The target is the aegerolysin Aa-Pri1.

Target sequence: MAYKQWIGIKNRSRLRRGDIRIKDAKLVSGKFYRGSKDNEITPSEINKIVIAPQSEASVHSCGRSDEARGTEGQYTLYEWNGTHETKICQVYWSAPWGAYSNVLSIRDWDPNTSDYSVIKDDVQQDSTIGNVEVVIAKLA

Starting nanobody, numbered sequentially rather than by an antibody scheme: EVQLVESGGGLVQAGGSLRLSCVASGITDSLDAMAWYRQPPGNERDWVATIGERGTAYADSVKGRFTVSRDNAKNTLYLQMNSLEPEDTATYYCWDPDRRIWGQGTLVTVSS

Predicted complex (target, then binder):
């Protein structure tokens, strides 16, 4: 059942100031949920997530029980300092149904040029992705 | 107060190996996400390797030659550097994003 393909991404802010916020949440397949997999939420609800400095928030997604596709999607993290938004990165995942070709990628981000440090967990290829962390800080 | 102290740098011939250490002192918990960066003489800082709670990532230029690891019992981050090349010459820094601190750096010089 595609419910077994799921991801929980804990976005941990280590910024001193400014919120980390989400926009452009999008699914190629599956659904977002909160708490229980039966409690589906929309991409718009994901886009309302605000992560205070030194805090964290999680994004959860799973496959749909009536589809053989797992979960695949993305969202954009940005910093909001009260007057200006600055893009941090795009978080992309894929936990396909039927095979463990799992992906968690940080996109639109270059570790050599970004003002942000973004460190993510690896994903295993012998089970669903499950819980992973993404840690965000400023380098200076 | 938390401090990161790198060590293990030095002069080595091309093809050689070094192991860098980054010891965290003054912490009340364990290390988690950590990274190695380097700054070649006269150049901008480059990312080298990252270790998360689970898993690791490497810059293409070091993949297959460098290995990052962590010993949480000793609050120490390591970078094993094999098959060193002159282009690896740099000051190497550890970075702790949870505590937002840099180490002081350790110089690695690779002679041809």
């Amino acid at each position: 059942m595609a419910y077994k393909q799921w991801i929980g991404i804990k976005n941990r802010s280590r910024l001193r100031r400014g919120d980390i916020r989400i926009k452009d949440a999008k699914l190629v397949s599956g659904k977002f949920y909160r708490g229980s997999k039966d409690n589906e939420i929309t991409p718009s609800e994901i886009n309302k997530i605000v992560i205070a400095p030194q805090s964290e928030a999680s994004v959860h997604s799973c496959g749909r029980s009536d589809e053989a596709r797992g979960t695949e999607g993305q969202y954009t993290l940005y910093e909001w300092n009260g007057t200006h938004e600055t893009k941090i990165c795009q978080v992309y995942w894929s936990a396909p149904w039927g095979a463990y070709s799992n992906v968690l990628s940080i996109r639109d981000w270059d570790p050599n040029t970004s003002d942000y440090s973004v460190i993510k967990d690896d994903v295993q290829q012998d089970s669903t992705i499950g819980n992973v962390e993404v840690v965000i800080a400023k380098l200076a | 107060e938390v401090q990161l102290v790198e060590s293990g740098g030095g002069l080595v011939q091309a093809g050689g190996s070094l192991r860098l250490s980054c010891v965290a002192s003054g912490i009340t918990d364990s290390l988690d996400a950590m990274a190695w960066y380097r700054q070649p003489p006269g150049n901008e800082r480059d990312w080298v390797a990252t270790i998360g709670e689970r898993g690791t990532a490497y810059a293409d230029s070091v993949k297959g030659r460098f290995t990052v690891s962590r010993d949480n019992a000793k609050n120490t981050l390591y970078l094993q550097m094999n098959s060193l090349e002159p282009e690896d010459t740099a000051t190497y820094y550890c970075w702790d994003p949870d505590r937002r601190i840099w180490g002081q750096g350790t110089l690695v010089t690779v002679s041809s």

All structures and effects described here are computed predictions, and binding has not been measured.

## Thr50 to Tyr

The first variant changes the binder's Thr50, a CDR2 residue that packs against target Ile119, to Tyr. Predicted affinity falls sharply from the baseline, the starting design. No reliable binding mode emerges, probably because an aromatic ring cannot fit where the short threonine sits.

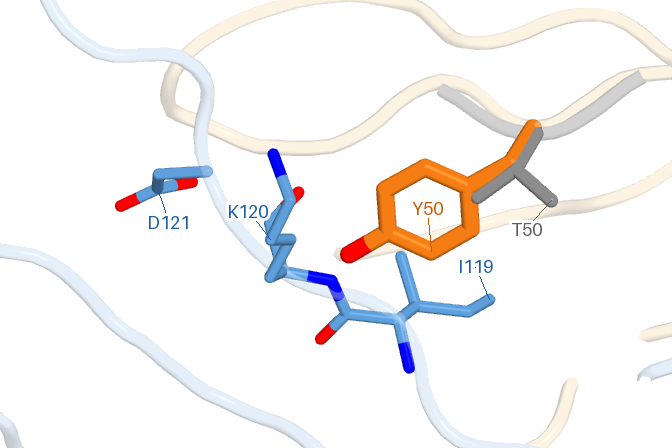
Thr50 to Tyr, overlaid on the baseline pose near target Ile119, Lys120 and Asp121, with the old side chain gray, the new one orange and target residues blue. Only one of the repeated predictions is pictured each time, with dashes for its possible hydrogen bonds; the text goes by what most predictions agree on, which may be fewer bonds.

## Met34 to Tyr

Met34, in the binder's CDR1, only grazes target Ile119. Changing it to Tyr is expected to reduce affinity greatly, and the complex is no longer modelled with confidence. So faint a contact hardly explains this. The position usually points into the nanobody core, where a rigid ring may disturb the fold.

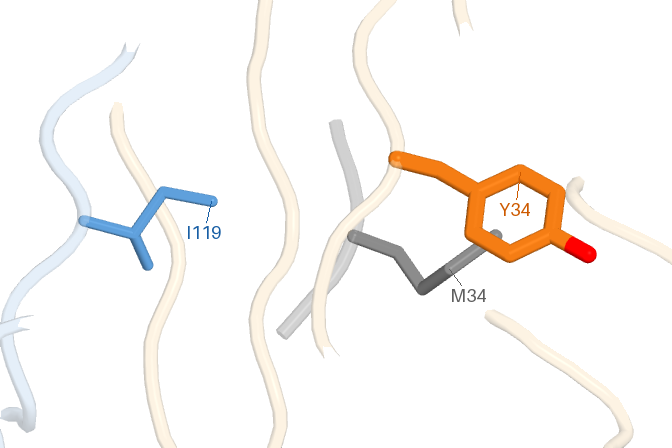
Met34 to Tyr, shown with target Ile119.

## Ala35 to Phe

The binder's neighbouring Ala35, also in marginal contact with target Ile119, becomes Phe. This variant scores far below the baseline and has no dependable pose. A light contact need not mean spare room, and the phenyl ring probably crowds the interface.

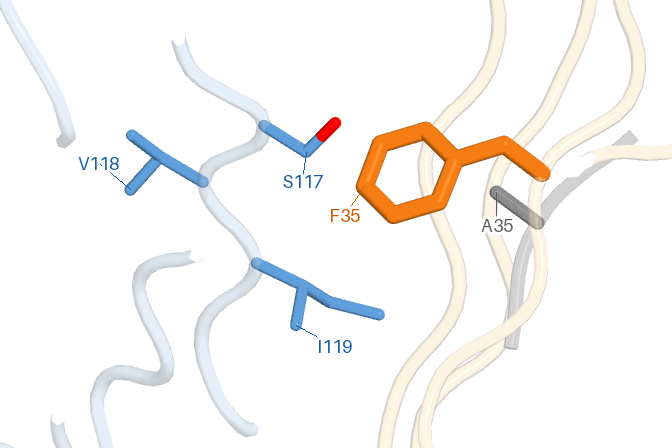
Ala35 to Phe beside target Ser117, Val118 and Ile119.

## Gly55 to Glu

Gly55 in the binder's CDR2, which brushes target Asp122, is mutated to Glu. Predicted affinity decreases steeply, and the binder's placement becomes uncertain. The new carboxylate may be repelled by target Asp121 and Asp122, or the loop may need a backbone shape that glycine adopts more easily.

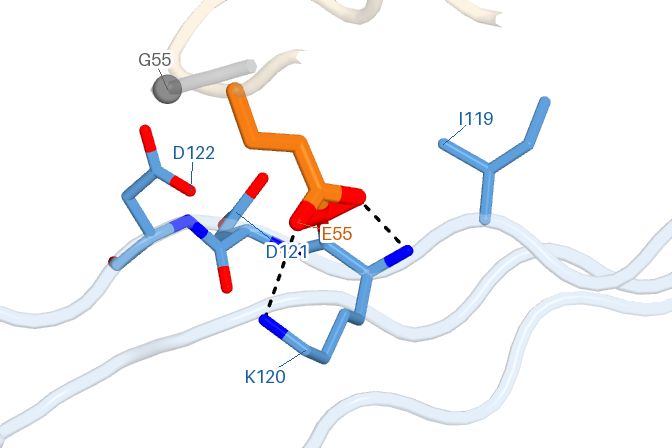
Gly55 to Glu near target residues Ile119 through Asp122.

## Arg100 to Trp

Next, Arg100 in the binder's CDR3 becomes Trp. The arginine packs against target Arg14 and Arg16, close to the latter's like charge, and hydrogen-bonds to Gln54 and the Arg14 backbone.

Predicted affinity is essentially unchanged, and the baseline keeps Arg100. The tryptophan rests on target Arg16 and Ala140 and hydrogen-bonds to the Lys138 backbone. These contacts, with relief from charge repulsion, appear to offset what is lost.

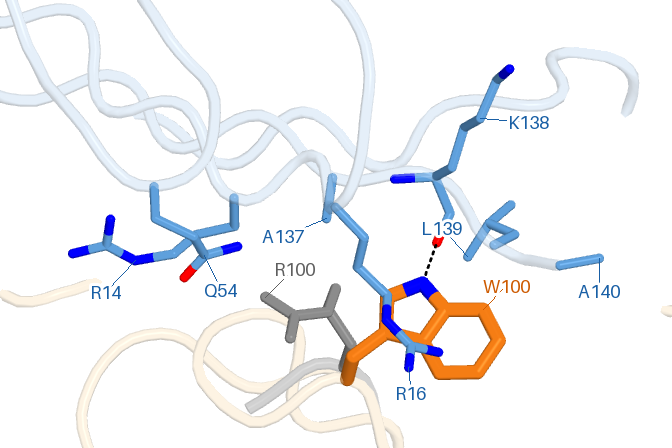
Arg100 to Trp among target Arg14, Arg16, Gln54 and Ala137 through Ala140.

## Pro97 to Arg

Pro97, in the binder's CDR3, lies against target Ile119 and Val135. With Arg in its place, predicted affinity falls a long way and no convincing complex forms in the model. A long, charged side chain is probably a poor match for this confined hydrophobic spot.

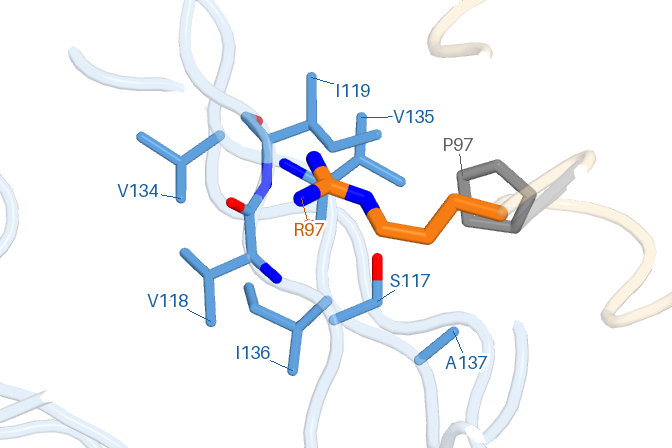
Pro97 to Arg, overlaid on the baseline pose near target Ser117, Ile119, Val135 and Ala137.

## Asp98 to Leu

The binder's Asp98, in CDR3, forms salt bridges with target Arg12 and Arg14. The mutation to Leu is expected to reduce affinity substantially. Leucine packs against Arg14, but both salt bridges disappear, as does the hydrogen bond from binder Arg100 to target Gln54. Nonpolar contact seems a poor substitute for charge pairing here.

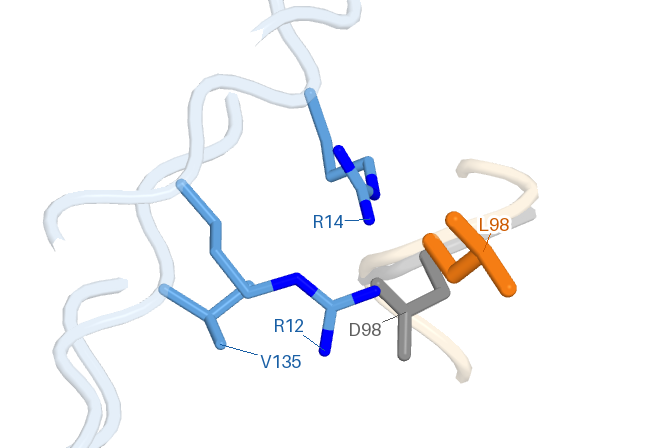
Asp98 to Leu with target Arg12, Arg14 and Val135.

## Ala33 to Leu

Ala33 in the binder's CDR1, which packs on target Ile119 and Val135, is enlarged to Leu. The variant scores far below the baseline and yields no trustworthy pose. Leucine suits the patch chemically, so size is the likely problem: a methyl group may already fill the space.

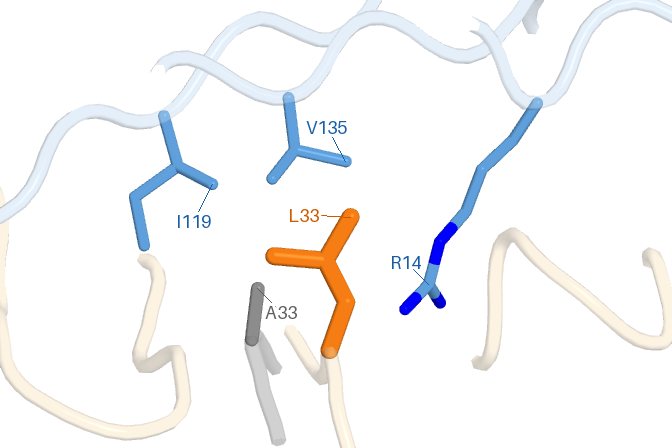
Ala33 to Leu near target Arg14, Ile119 and Val135.

## Trp95 to Leu

Here the binder's Trp95 becomes Leu. This CDR3 tryptophan hydrogen-bonds to target Ser117 and packs against Ser117, Lys138 and Leu139. Predicted affinity decreases drastically, and the model finds no secure arrangement for the pair. Leucine lacks both the broad face and the hydrogen-bond donor of the indole, and either loss could matter.

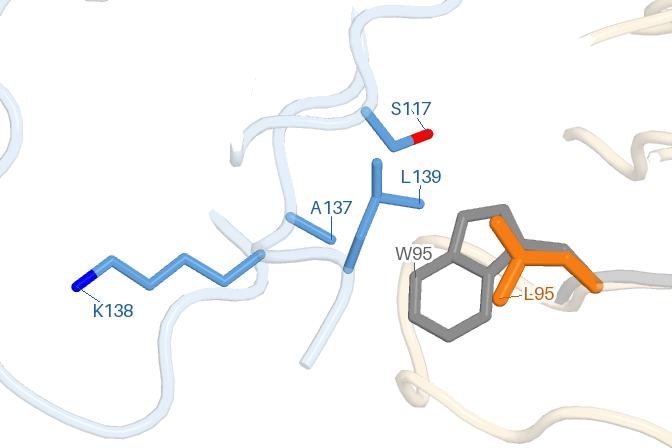
Trp95 to Leu, overlaid on the baseline pose with target Ser117, Ala137, Lys138 and Leu139.

## Gly52 to Thr

Gly52, in the binder's CDR2, makes only glancing contact with target Ile119 and Asp121. Changing it to Thr is expected to enhance affinity, and this variant becomes the baseline.

Thr52 hydrogen-bonds to target Asp121. Meanwhile, binder Glu53 loses its backbone hydrogen bond to Asp121 but no longer sits close to the like charges of target Asp121 and Glu133. The gain may reflect both the new bond and reduced repulsion.

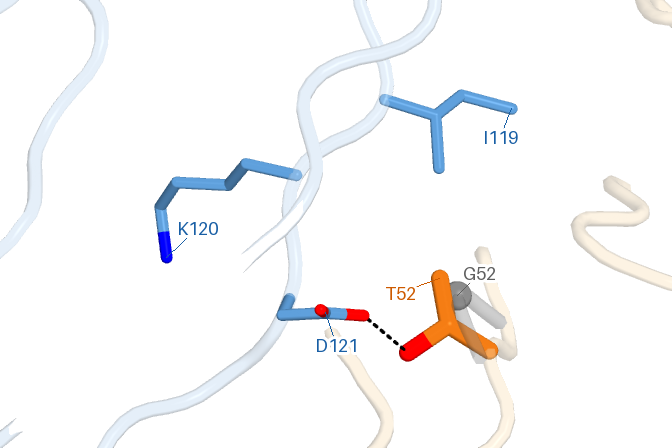
Gly52 to Thr beside target Ile119, Lys120 and Asp121.

## Glu53 to Arg

The binder's Glu53, now without a persistent target contact, is changed to Arg. Predicted affinity rises, and Arg53 joins Thr52 in the baseline. The arginine makes no lasting contact either, so direct interactions do not explain the result. Reversing the charge may help at longer range, given the target's acidic Asp121, Asp122 and Glu133.

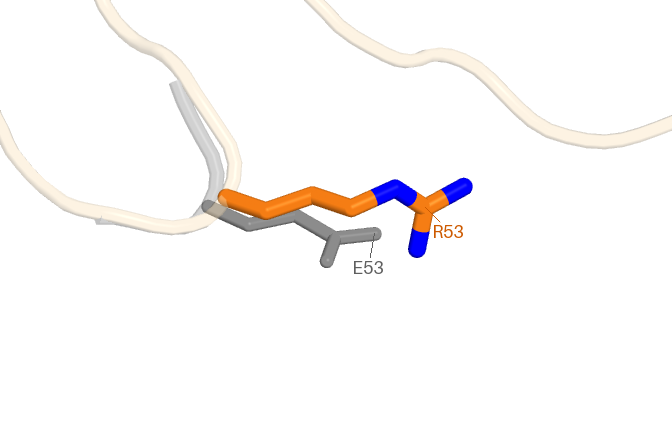
Glu53 to Arg, with no target residue close enough to be drawn.

## Asp32 to Trp

Asp32 in the binder's CDR1 forms a salt bridge with target Arg12 while lying near the like-charged Glu133. A variant with Trp here scores below the baseline, so Asp32 stays.

The tryptophan packs on target Ile119, Lys120, Glu133 and Val135 and hydrogen-bonds to Glu133, while binder Arg53 gains salt bridges to Asp121 and Glu133. However, the Arg12 salt bridge is lost. Binder Thr52 also loses its bond to target Asp121, Arg54 its backbone bond to Asp122, and Pro97 its packing on Val135. The ring apparently gains its contacts by displacing more useful ones.

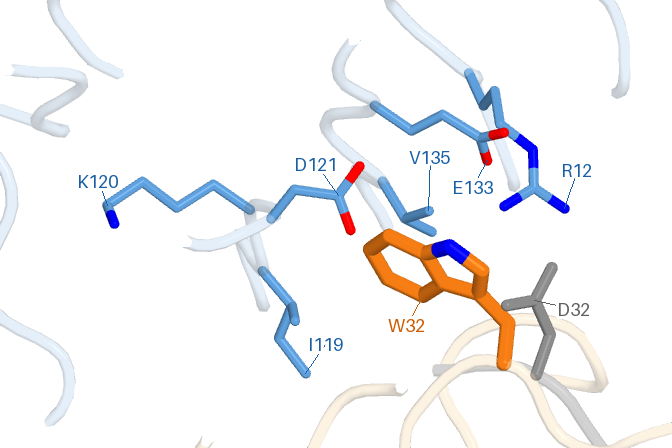
Asp32 to Trp among target Arg12, Ile119, Lys120, Asp121, Glu133 and Val135.

## Trp95 to Tyr

The binder's Trp95, which lies against target Ser117, Lys138 and Leu139, is now changed to Tyr. Predicted affinity falls far below the baseline, with no well-defined pose. Tyrosine is aromatic and can donate a hydrogen bond, yet it fares poorly, as leucine does. The site seems to need the indole's particular size and geometry.

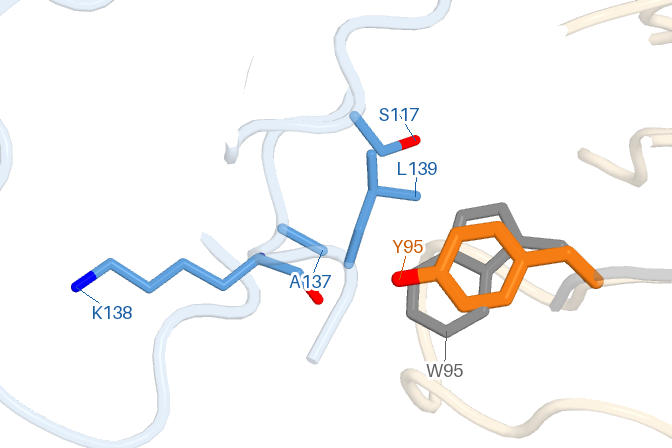
Trp95 to Tyr, overlaid on the baseline pose with target Ser117, Ala137, Lys138 and Leu139.

## Pro97 to Tyr

Tyr replaces the binder's Pro97 over target Ile119 and Val135. This is expected to reduce affinity severely, and the binding mode is again unresolved. Because an uncharged ring shares the fate of arginine, bulk is the likely common cause.

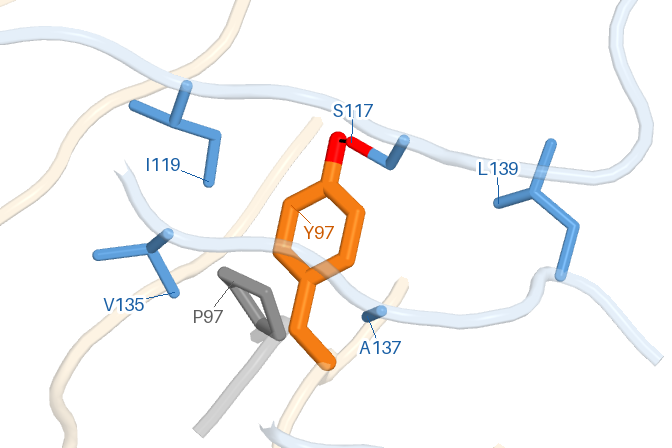
Pro97 to Tyr near target Ser117, Ile119, Val135, Ala137 and Leu139.

## Pro97 to Ala

The binder's Pro97, facing the same target Ile119 and Val135, becomes Ala. Predicted affinity increases, and the mutation is kept.

Alanine only skims target Arg14, Ser117, Ile119, Val135 and Ala137, while binder Ala33 recovers the packing on Val135 that it has in the starting design. A smaller side chain or a freer backbone may let the surfaces settle together, consistent with the poor showing of Arg and Tyr.

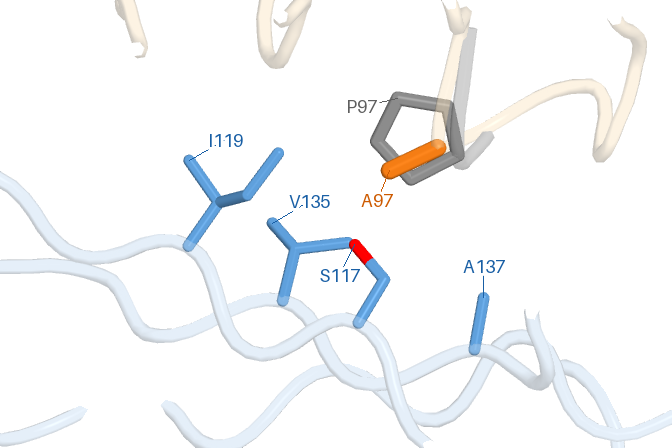
Pro97 to Ala with target Ser117, Ile119, Val135 and Ala137.

## What the target favors

The best design combines Gly52 to Thr, Glu53 to Arg and Pro97 to Ala. Its interface is modelled with confidence, and its predicted affinity is far above that of the starting nanobody.

Final sequence: EVQLVESGGGLVQAGGSLRLSCVASGITDSLDAMAWYRQPPGNERDWVATITRRGTAYADSVKGRFTVSRDNAKNTLYLQMNSLEPEDTATYYCWDADRRIWGQGTLVTVSS

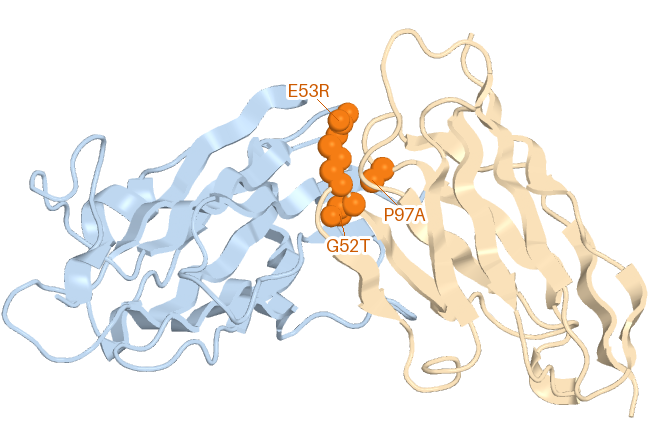
The final complex, with the target pale blue, the binder pale orange and side chains that differ from the start as orange spheres.

Around target Ile119 and Val135, the predictions favor compact binder residues: Ala33, Ala35, Thr50 and Ala97. They also favor Trp95 against target Ser117, Lys138 and Leu139. Binder Tyr37 and Trp102 pack on Leu139 too, and Trp47 on target Pro111, although these positions are untested.

The target's Arg12 and Arg14 are best met by acidic side chains, with binder Asp98 pairing with both and Asp32 with Arg12. Near target Asp121 and Asp122, the preference is for a small hydrogen-bonding residue at binder position 52, Arg over Glu at 53 and Gly over Glu at 55, while Arg54 supplies packing and backbone bonds. Position 100 accepts Arg or Trp.

The predictions argue against adding bulk around target Ile119, replacing the binder's Met34 with Tyr or Trp95 with Leu or Tyr, and trading its salt bridges for hydrophobic contact.